# An antibody Fv against a DUF721 domain-containing protein

The starting design was an antibody Fv set against a mostly helical surface of a DUF721 domain-containing protein from Bacteroidota. All structures and outcomes described here were predicted by computation, and none was measured in an experiment.

Target, possibly a single domain of the protein: MRRSETQSLGSVIKEYLKESRMDGKLAEVEAINSWETIIGKTIARATTNIYIKNSVLYVHLRSSIVRNELFMMRHQIVDAMNNHVGRKVIREIVLR

Starting design: VH: EVQLVQSGAEVKKPGESLKISCKGSGYSFTSYLLGWVRQMPGKGLEWMGIISPFNSDTRYSPSFQGQVTISADKSITTAYLQWSSLKASDTAMYYCARVDLDRFQPFDHWGQGTLVTVSS VL: DIVMTQTPLSSPVTLGQPASISCRSSQSLEFDEDISLLYWLQQRPGQPPRLLIYEASKRFSGVPDRFSGSGAGTDFTLKISRVEAEDVGVYYCMQYNDYPVTFGGGTKVEIK

In silico complex, binder last:
Amino acid sequence: MRRSETQSLGSVIKEYLKESRMDGKLAEVEAINSWETIIGKTIARATTNIYIKNSVLYVHLRSSIVRNELFMMRHQIVDAMNNHVGRKVIREIVLR
Amino acid sequence: EVQLVQSGAEVKKPGESLKISCKGSGYSFTSYLLGWVRQMPGKGLEWMGIISPFNSDTRYSPSFQGQVTISADKSITTAYLQWSSLKASDTAMYYCARVDLDRFQPFDHWGQGTLVTVSS
Amino acid sequence: DIVMTQTPLSSPVTLGQPASISCRSSQSLEFDEDISLLYWLQQRPGQPPRLLIYEASKRFSGVPDRFSGSGAGTDFTLKISRVEAEDVGVYYCMQYNDYPVTFGGGTKVEIK
Repeated sequence: MRRSETQSLGSVIKEYLKESRMDGKLAEVEAINSWETIIGKTIARATTNIYIKNSVLYVHLRSSIVRNELFMMRHQIVDAMNNHVGRKVIREIVLR
Repeated sequence: EVQLVQSGAEVKKPGESLKISCKGSGYSFTSYLLGWVRQMPGKGLEWMGIISPFNSDTRYSPSFQGQVTISADKSITTAYLQWSSLKASDTAMYYCARVDLDRFQPFDHWGQGTLVTVSS
Repeated sequence: DIVMTQTPLSSPVTLGQPASISCRSSQSLEFDEDISLLYWLQQRPGQPPRLLIYEASKRFSGVPDRFSGSGAGTDFTLKISRVEAEDVGVYYCMQYNDYPVTFGGGTKVEIK
């Protein structure tokens, strides 16, 4: 339970977002929006679905070669995405 | 300048072991995948498999699964192709080649090749 | 496995004349609506292969504009608009869509 005698409006809004986990959801959106920057336009355009659930990034695309090769690079992708956002948003990638 | 420098030609007898190398330079070795391709004398190209040097994850062609071992030592930017027991049918030229996923340019740079000759 | 069929097996060409090489795949190589995962390699005599064309139609860095690739789906073509002496060698198509990676049988371009 958070208690404060005086706070600016900005501080109160920030505290509310943090308690409601809005910062976490906004970070997930930022991570997903970074996909094209990290992986390039070709793969991003061919990505048919992308979402985060339980700190796992799910990416859907055709080509068993491309899926497997991205999975082989999974640690670099995870690091790049988390670094782009500035916090740990994902821990793992699943490619379908 | 991106370079892949392979170890020198080998002359072996059937049943002997062999490990050939591919040393990468001029790029971030762990940021790209690296593949191995066989070319038997007078024949076309055959994909053998691929490795991520970052974590040594590998994928083999079904034709080569269990026949060779692909490995890497990222500390010296070197990948390896290895046989535990060579056969005469392993006589071929062997190439390593880099895969650039970001640009969708597989095999964008090739090693010079290592000729392996297996004869009794 | 995706089978890659090249024609012709050999293409003797007079210097300065065009050459055309066909490649067919047993399955579609379409990655998305605009991209096919089809590649062309050149292997000059005594040299390793080199990448010429990626994604069916895009020239790799340093490849002269006399080389052009076209096609989509299952039918692809490599054209050399004016063959030069340095173009002698074997040309391979390659699919990079599904494992295992597979190559065409090769087309030998030579000067007659």

With residues numbered sequentially along each chain, heavy-chain L33, I50 and L101 covered a patch formed by target E69, L70, M72 and M73. Heavy-chain F104 and light-chain F31 lay against target T42 and V66. Light-chain CDR-L3 followed the target from S63 to E69, while light-chain D32 and D34 formed salt bridges with target R45.

## The flanks at target Q76 and R45

The first variant was heavy-chain T30S, at a threonine whose backbone hydrogen-bonded to target Q76. It ranked level with the start, which remained the running best. Serine kept the bond, consistent with a contact that needed no particular side chain.

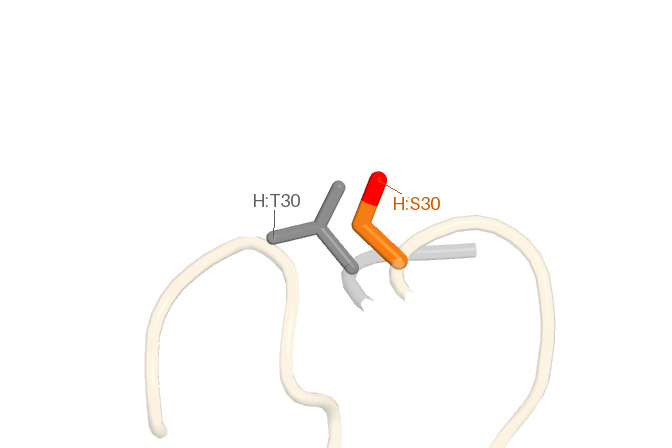
Heavy-chain T30S, with the old side chain gray and the new one orange; target residues, blue in close-ups, were too distant to be drawn here. Here and below, any dashes link polar atoms that lie close in one sampled model; a bond that most other predictions lack is treated as absent in the text.

Light-chain D34W replaced an aspartate that paired with target R45. The modelled interface neither improved nor deteriorated, and the replacement was dropped. Tryptophan rested against R45, so aromatic packing may have offset the lost salt bridge.

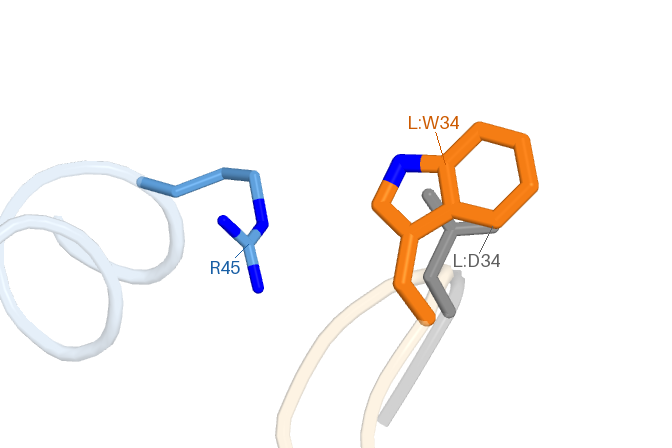
Light-chain D34W beside target R45.

Heavy-chain I51V + light-chain D34Y changed that same aspartate along with an isoleucine that only grazed target M72. The rank held steady, and the start stayed the running best. Valine remained marginal, and tyrosine lay against target R45 as tryptophan had.

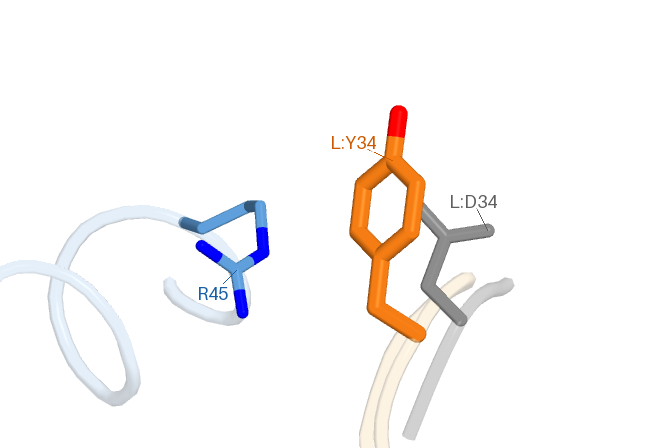
Light-chain D34Y beside target R45.

## The light-chain loops along target S64 and R45

Light-chain D98E lengthened an aspartate that hydrogen-bonded to both the backbone and the side chain of target S64. This variant ranked far higher and became the running best. Yet glutamate only brushed target S64 and I65. Elsewhere, heavy-chain R59 gained packing against target M72, and light-chain Y99 settled against target E69 while losing its hydrogen bond to target N68. Releasing S64 may have let the Fv sit more comfortably, but the contacts did not clearly explain so large a gain.

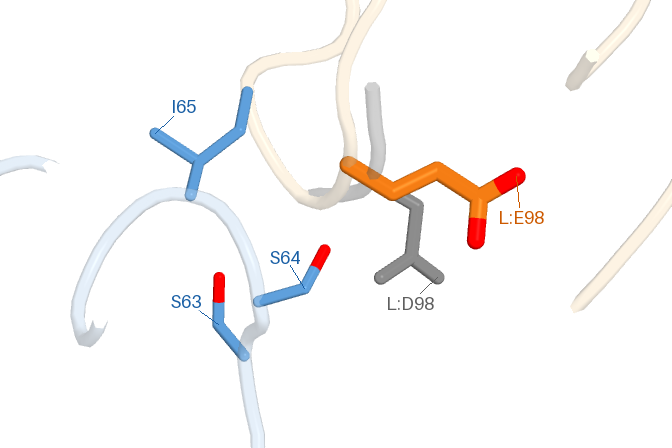
Light-chain D98E with target S63, S64 and I65.

Light-chain I35N put a polar amide where isoleucine had leaned on target T42 and R45. It was equivalent by the score and was not kept. Asparagine scarcely reached R45, and the salt bridge from light-chain D34 disappeared, suggesting that this edge could spare some contact.

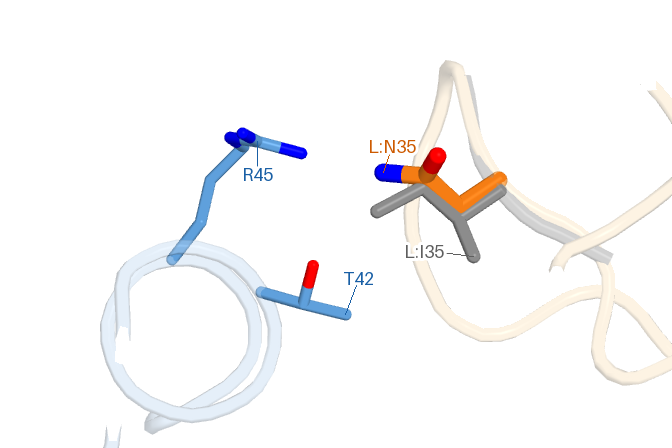
Light-chain I35N with target T42 and R45.

Light-chain N97E altered a residue that bonded through its backbone to target S63, S64 and I65. The rank was essentially unchanged, so asparagine stayed. Glutamate retained the bonds to S63 and I65, probably because its backbone could do much the same job.

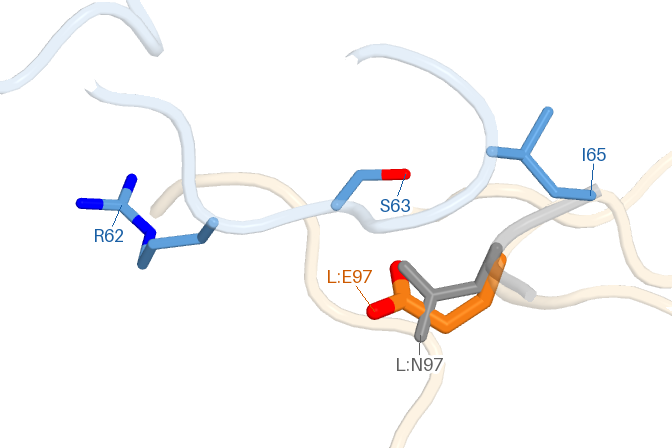
Light-chain N97E with target R62, S63 and I65.

Heavy-chain S31L + light-chain D32Y replaced a serine at the fringe of target M73 and an aspartate salt-bridged to target R45. The pair ranked alongside the running best and was set aside. Leucine reached target Q76 and tyrosine covered target R45 and A46, but light-chain N97 lost its backbone bonds to the target. Gains and losses may have cancelled.

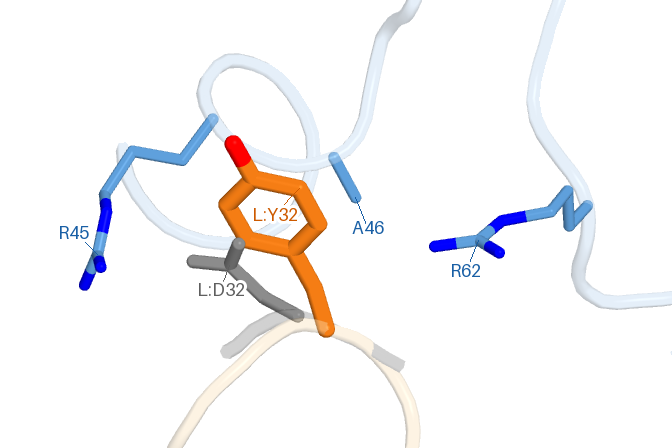
Light-chain D32Y with target R45, A46 and R62.

## The surfaces around target A46, S63 and Q76

Heavy-chain F54L + light-chain F31L exchanged two aromatic rings for leucines. The heavy-chain ring had touched target H75 and Q76, and the light-chain ring target T42, I43, A46, S63 and V66. The variant was expected to be a stronger binder, and both replacements were carried forward. Heavy-chain L54 kept contact with Q76, while light-chain L31 met A46 and S63 and gained a backbone hydrogen bond to target R62. A smaller side chain may have let that loop fit better, although this variant alone could not apportion the credit.

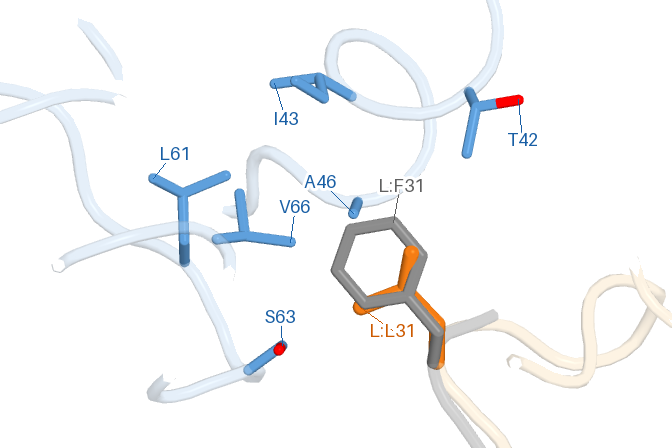
Light-chain F31L among target T42, I43, A46, L61, S63 and V66.

Light-chain L31N then replaced the leucine contacting target A46, R62 and S63 with a polar residue of similar size. The modelled interface deteriorated sharply, and leucine was retained. Asparagine made only glancing contact with those residues. Light-chain D32 also lost its salt bridge to target R45, light-chain K58 came near that like-charged arginine, and light-chain N97 lost its bond to target I65. The loop probably depended on a nonpolar anchor here.

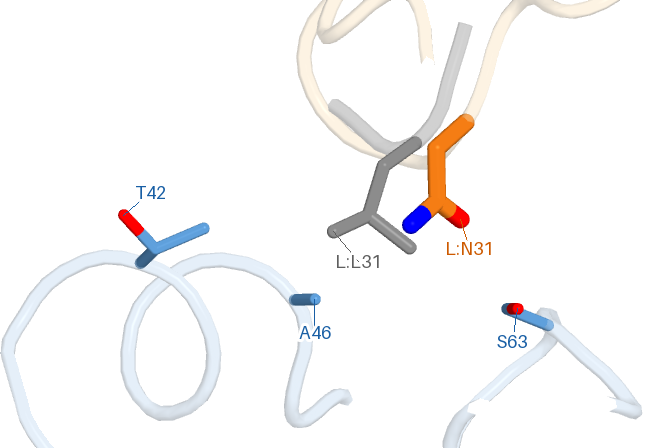
Light-chain L31N with target T42, A46 and S63.

Light-chain N97F placed a ring where asparagine made backbone bonds to target S63 and I65. It was inferior by the score and was discarded. Only the S63 bond survived. Since the I65 bond had vanished without a net penalty in an earlier variant, the bulky hydrophobic side chain may itself have been a poor fit where asparagine and glutamate were tolerated.

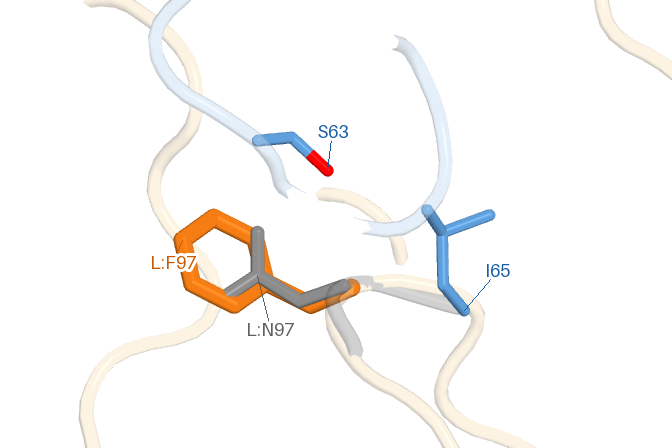
Light-chain N97F with target S63 and I65.

## Heavy-chain CDR-H3 near target I39

Heavy-chain D102F changed an aspartate that only skimmed target I38, I39 and G40. The modelled interface improved, making this the running best. Phenylalanine packed against target I39, M73 and I77, although light-chain N97 lost its backbone bond to target I65. The likely reason for the gain was that a ring could cover this hydrophobic patch, which offered little to a charged carboxylate.

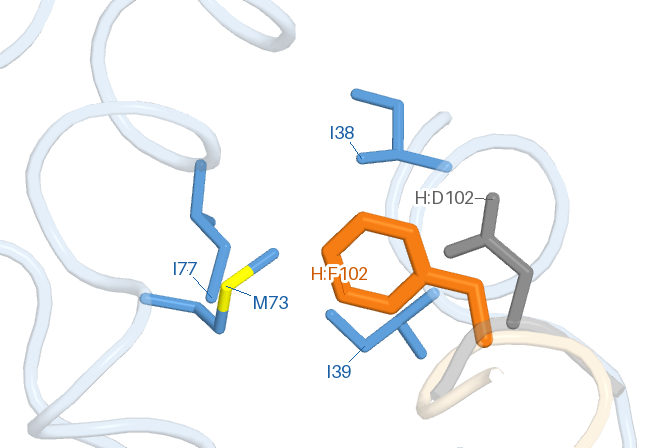
Heavy-chain D102F with target I38, I39, M73 and I77.

## Contacts near target V66 and H75

Light-chain L31F restored the original ring where leucine now touched target T42 and A46 and bonded through its backbone to target R62. The variant ranked lower, so leucine stayed. Phenylalanine contacted target T42, A46, S63 and V66, but the R62 bond was gone. Light-chain D32 and I35 also lost packing against target R45, as did heavy-chain L101 against target M73. The ring seemingly gained its broader contact at the expense of other parts of the interface.

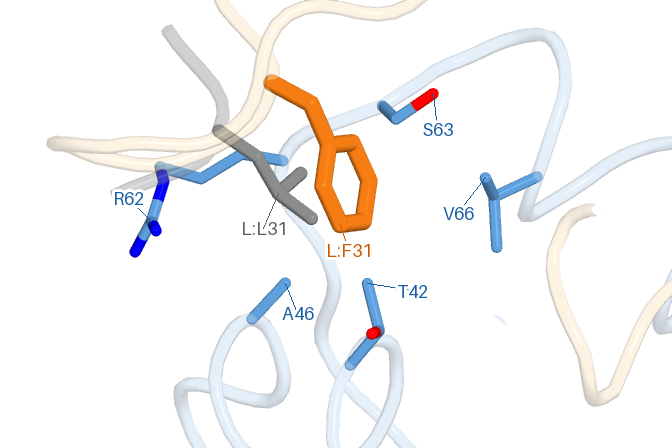
Light-chain L31F with target T42, A46, R62, S63 and V66.

Heavy-chain L54F reversed the other half of the earlier pair, at a leucine resting on target Q76. It was comparable by the score, and the running best stood. The ring regained target H75 to no evident benefit. Together, the two reversals pointed to light-chain F31L as the source of that pair's advantage.

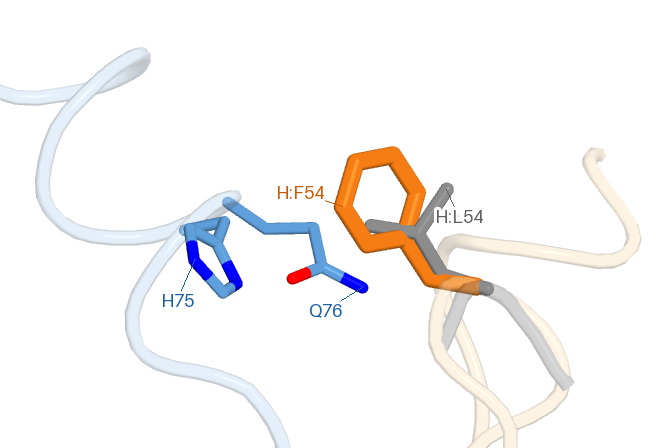
Heavy-chain L54F with target H75 and Q76.

## Polar contacts at target S63 and R45

Light-chain N97E came up again, now with asparagine holding just its backbone bond to target S63. Predicted binding was about the same, and the replacement was not adopted. Glutamate added backbone bonds to target S64 and I65, which suggested that extra bonds along this strip counted for little.

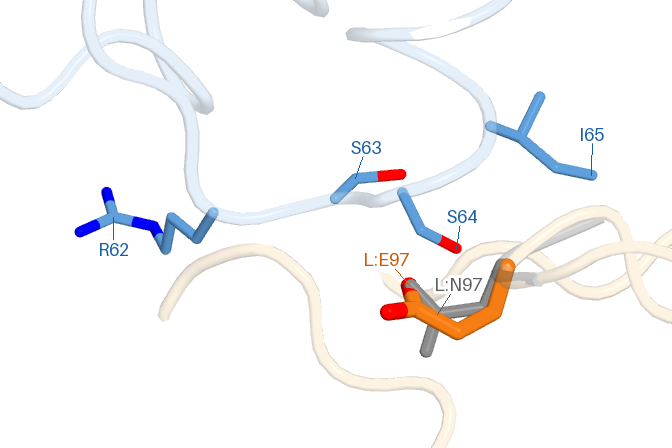
Light-chain N97E with target R62, S63, S64 and I65.

Light-chain D34G removed the side chain that formed a salt bridge with target R45. It ranked even with the running best and was not carried forward. Glycine made no lasting contact, but light-chain D32 gained a salt bridge to target R62, and the backbone of light-chain E33 bonded to R45. The neighbours appeared to compensate.

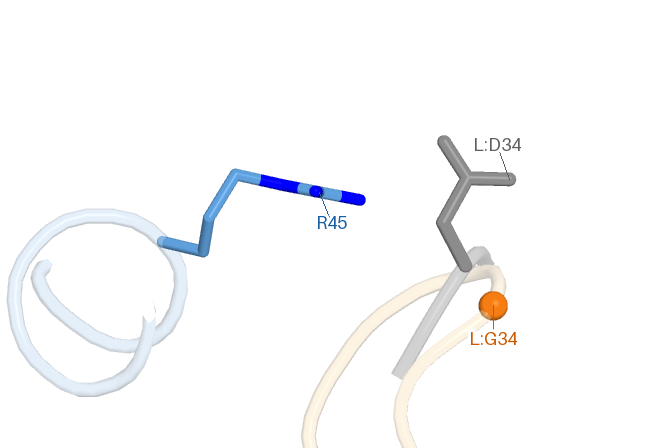
Light-chain D34G beside target R45.

## The interface as a whole

The best design overall carried heavy-chain F54L + D102F and light-chain F31L + D98E. It ranked far higher than the start, and its interface was predicted with confidence.

Final design: VH: EVQLVQSGAEVKKPGESLKISCKGSGYSFTSYLLGWVRQMPGKGLEWMGIISPLNSDTRYSPSFQGQVTISADKSITTAYLQWSSLKASDTAMYYCARVDLFRFQPFDHWGQGTLVTVSS VL: DIVMTQTPLSSPVTLGQPASISCRSSQSLELDEDISLLYWLQQRPGQPPRLLIYEASKRFSGVPDRFSGSGAGTDFTLKISRVEAEDVGVYYCMQYNEYPVTFGGGTKVEIK

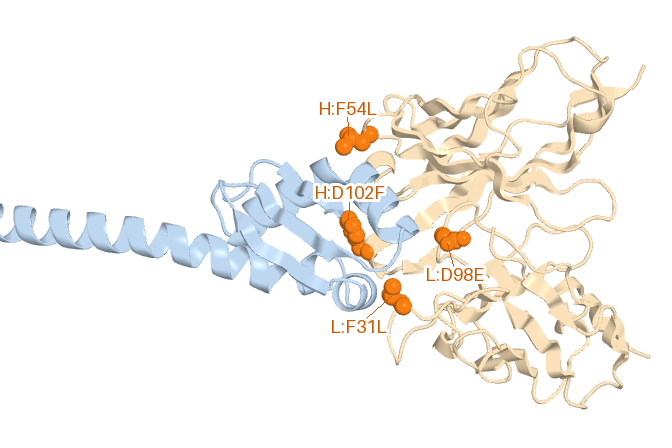
The whole final complex, with the target pale blue, the binder pale orange and the side chains that differed from the start as orange spheres.

The predictions favored a binder that covered the target's helices with hydrophobic side chains. Heavy-chain L33, I50, L101 and F104 supplied much of that cover, while light-chain Y96 and Y99 lay against target I65 and hydrogen-bonded to target E69, though none of these positions was varied. Among those that were, the preferences were an aromatic ring at heavy-chain 102, facing target I39, M73 and I77; a medium-sized nonpolar leucine at light-chain 31; and glutamate over aspartate at light-chain 98.

Heavy-chain 30 and 54 and light-chain 34 and 35 tolerated the replacements tried, and the salt bridge from light-chain D34 to target R45 appeared dispensable. The predictions argued against a ring at light-chain 31 or 97 and, most strongly, against trading the leucine at light-chain 31 for polar asparagine.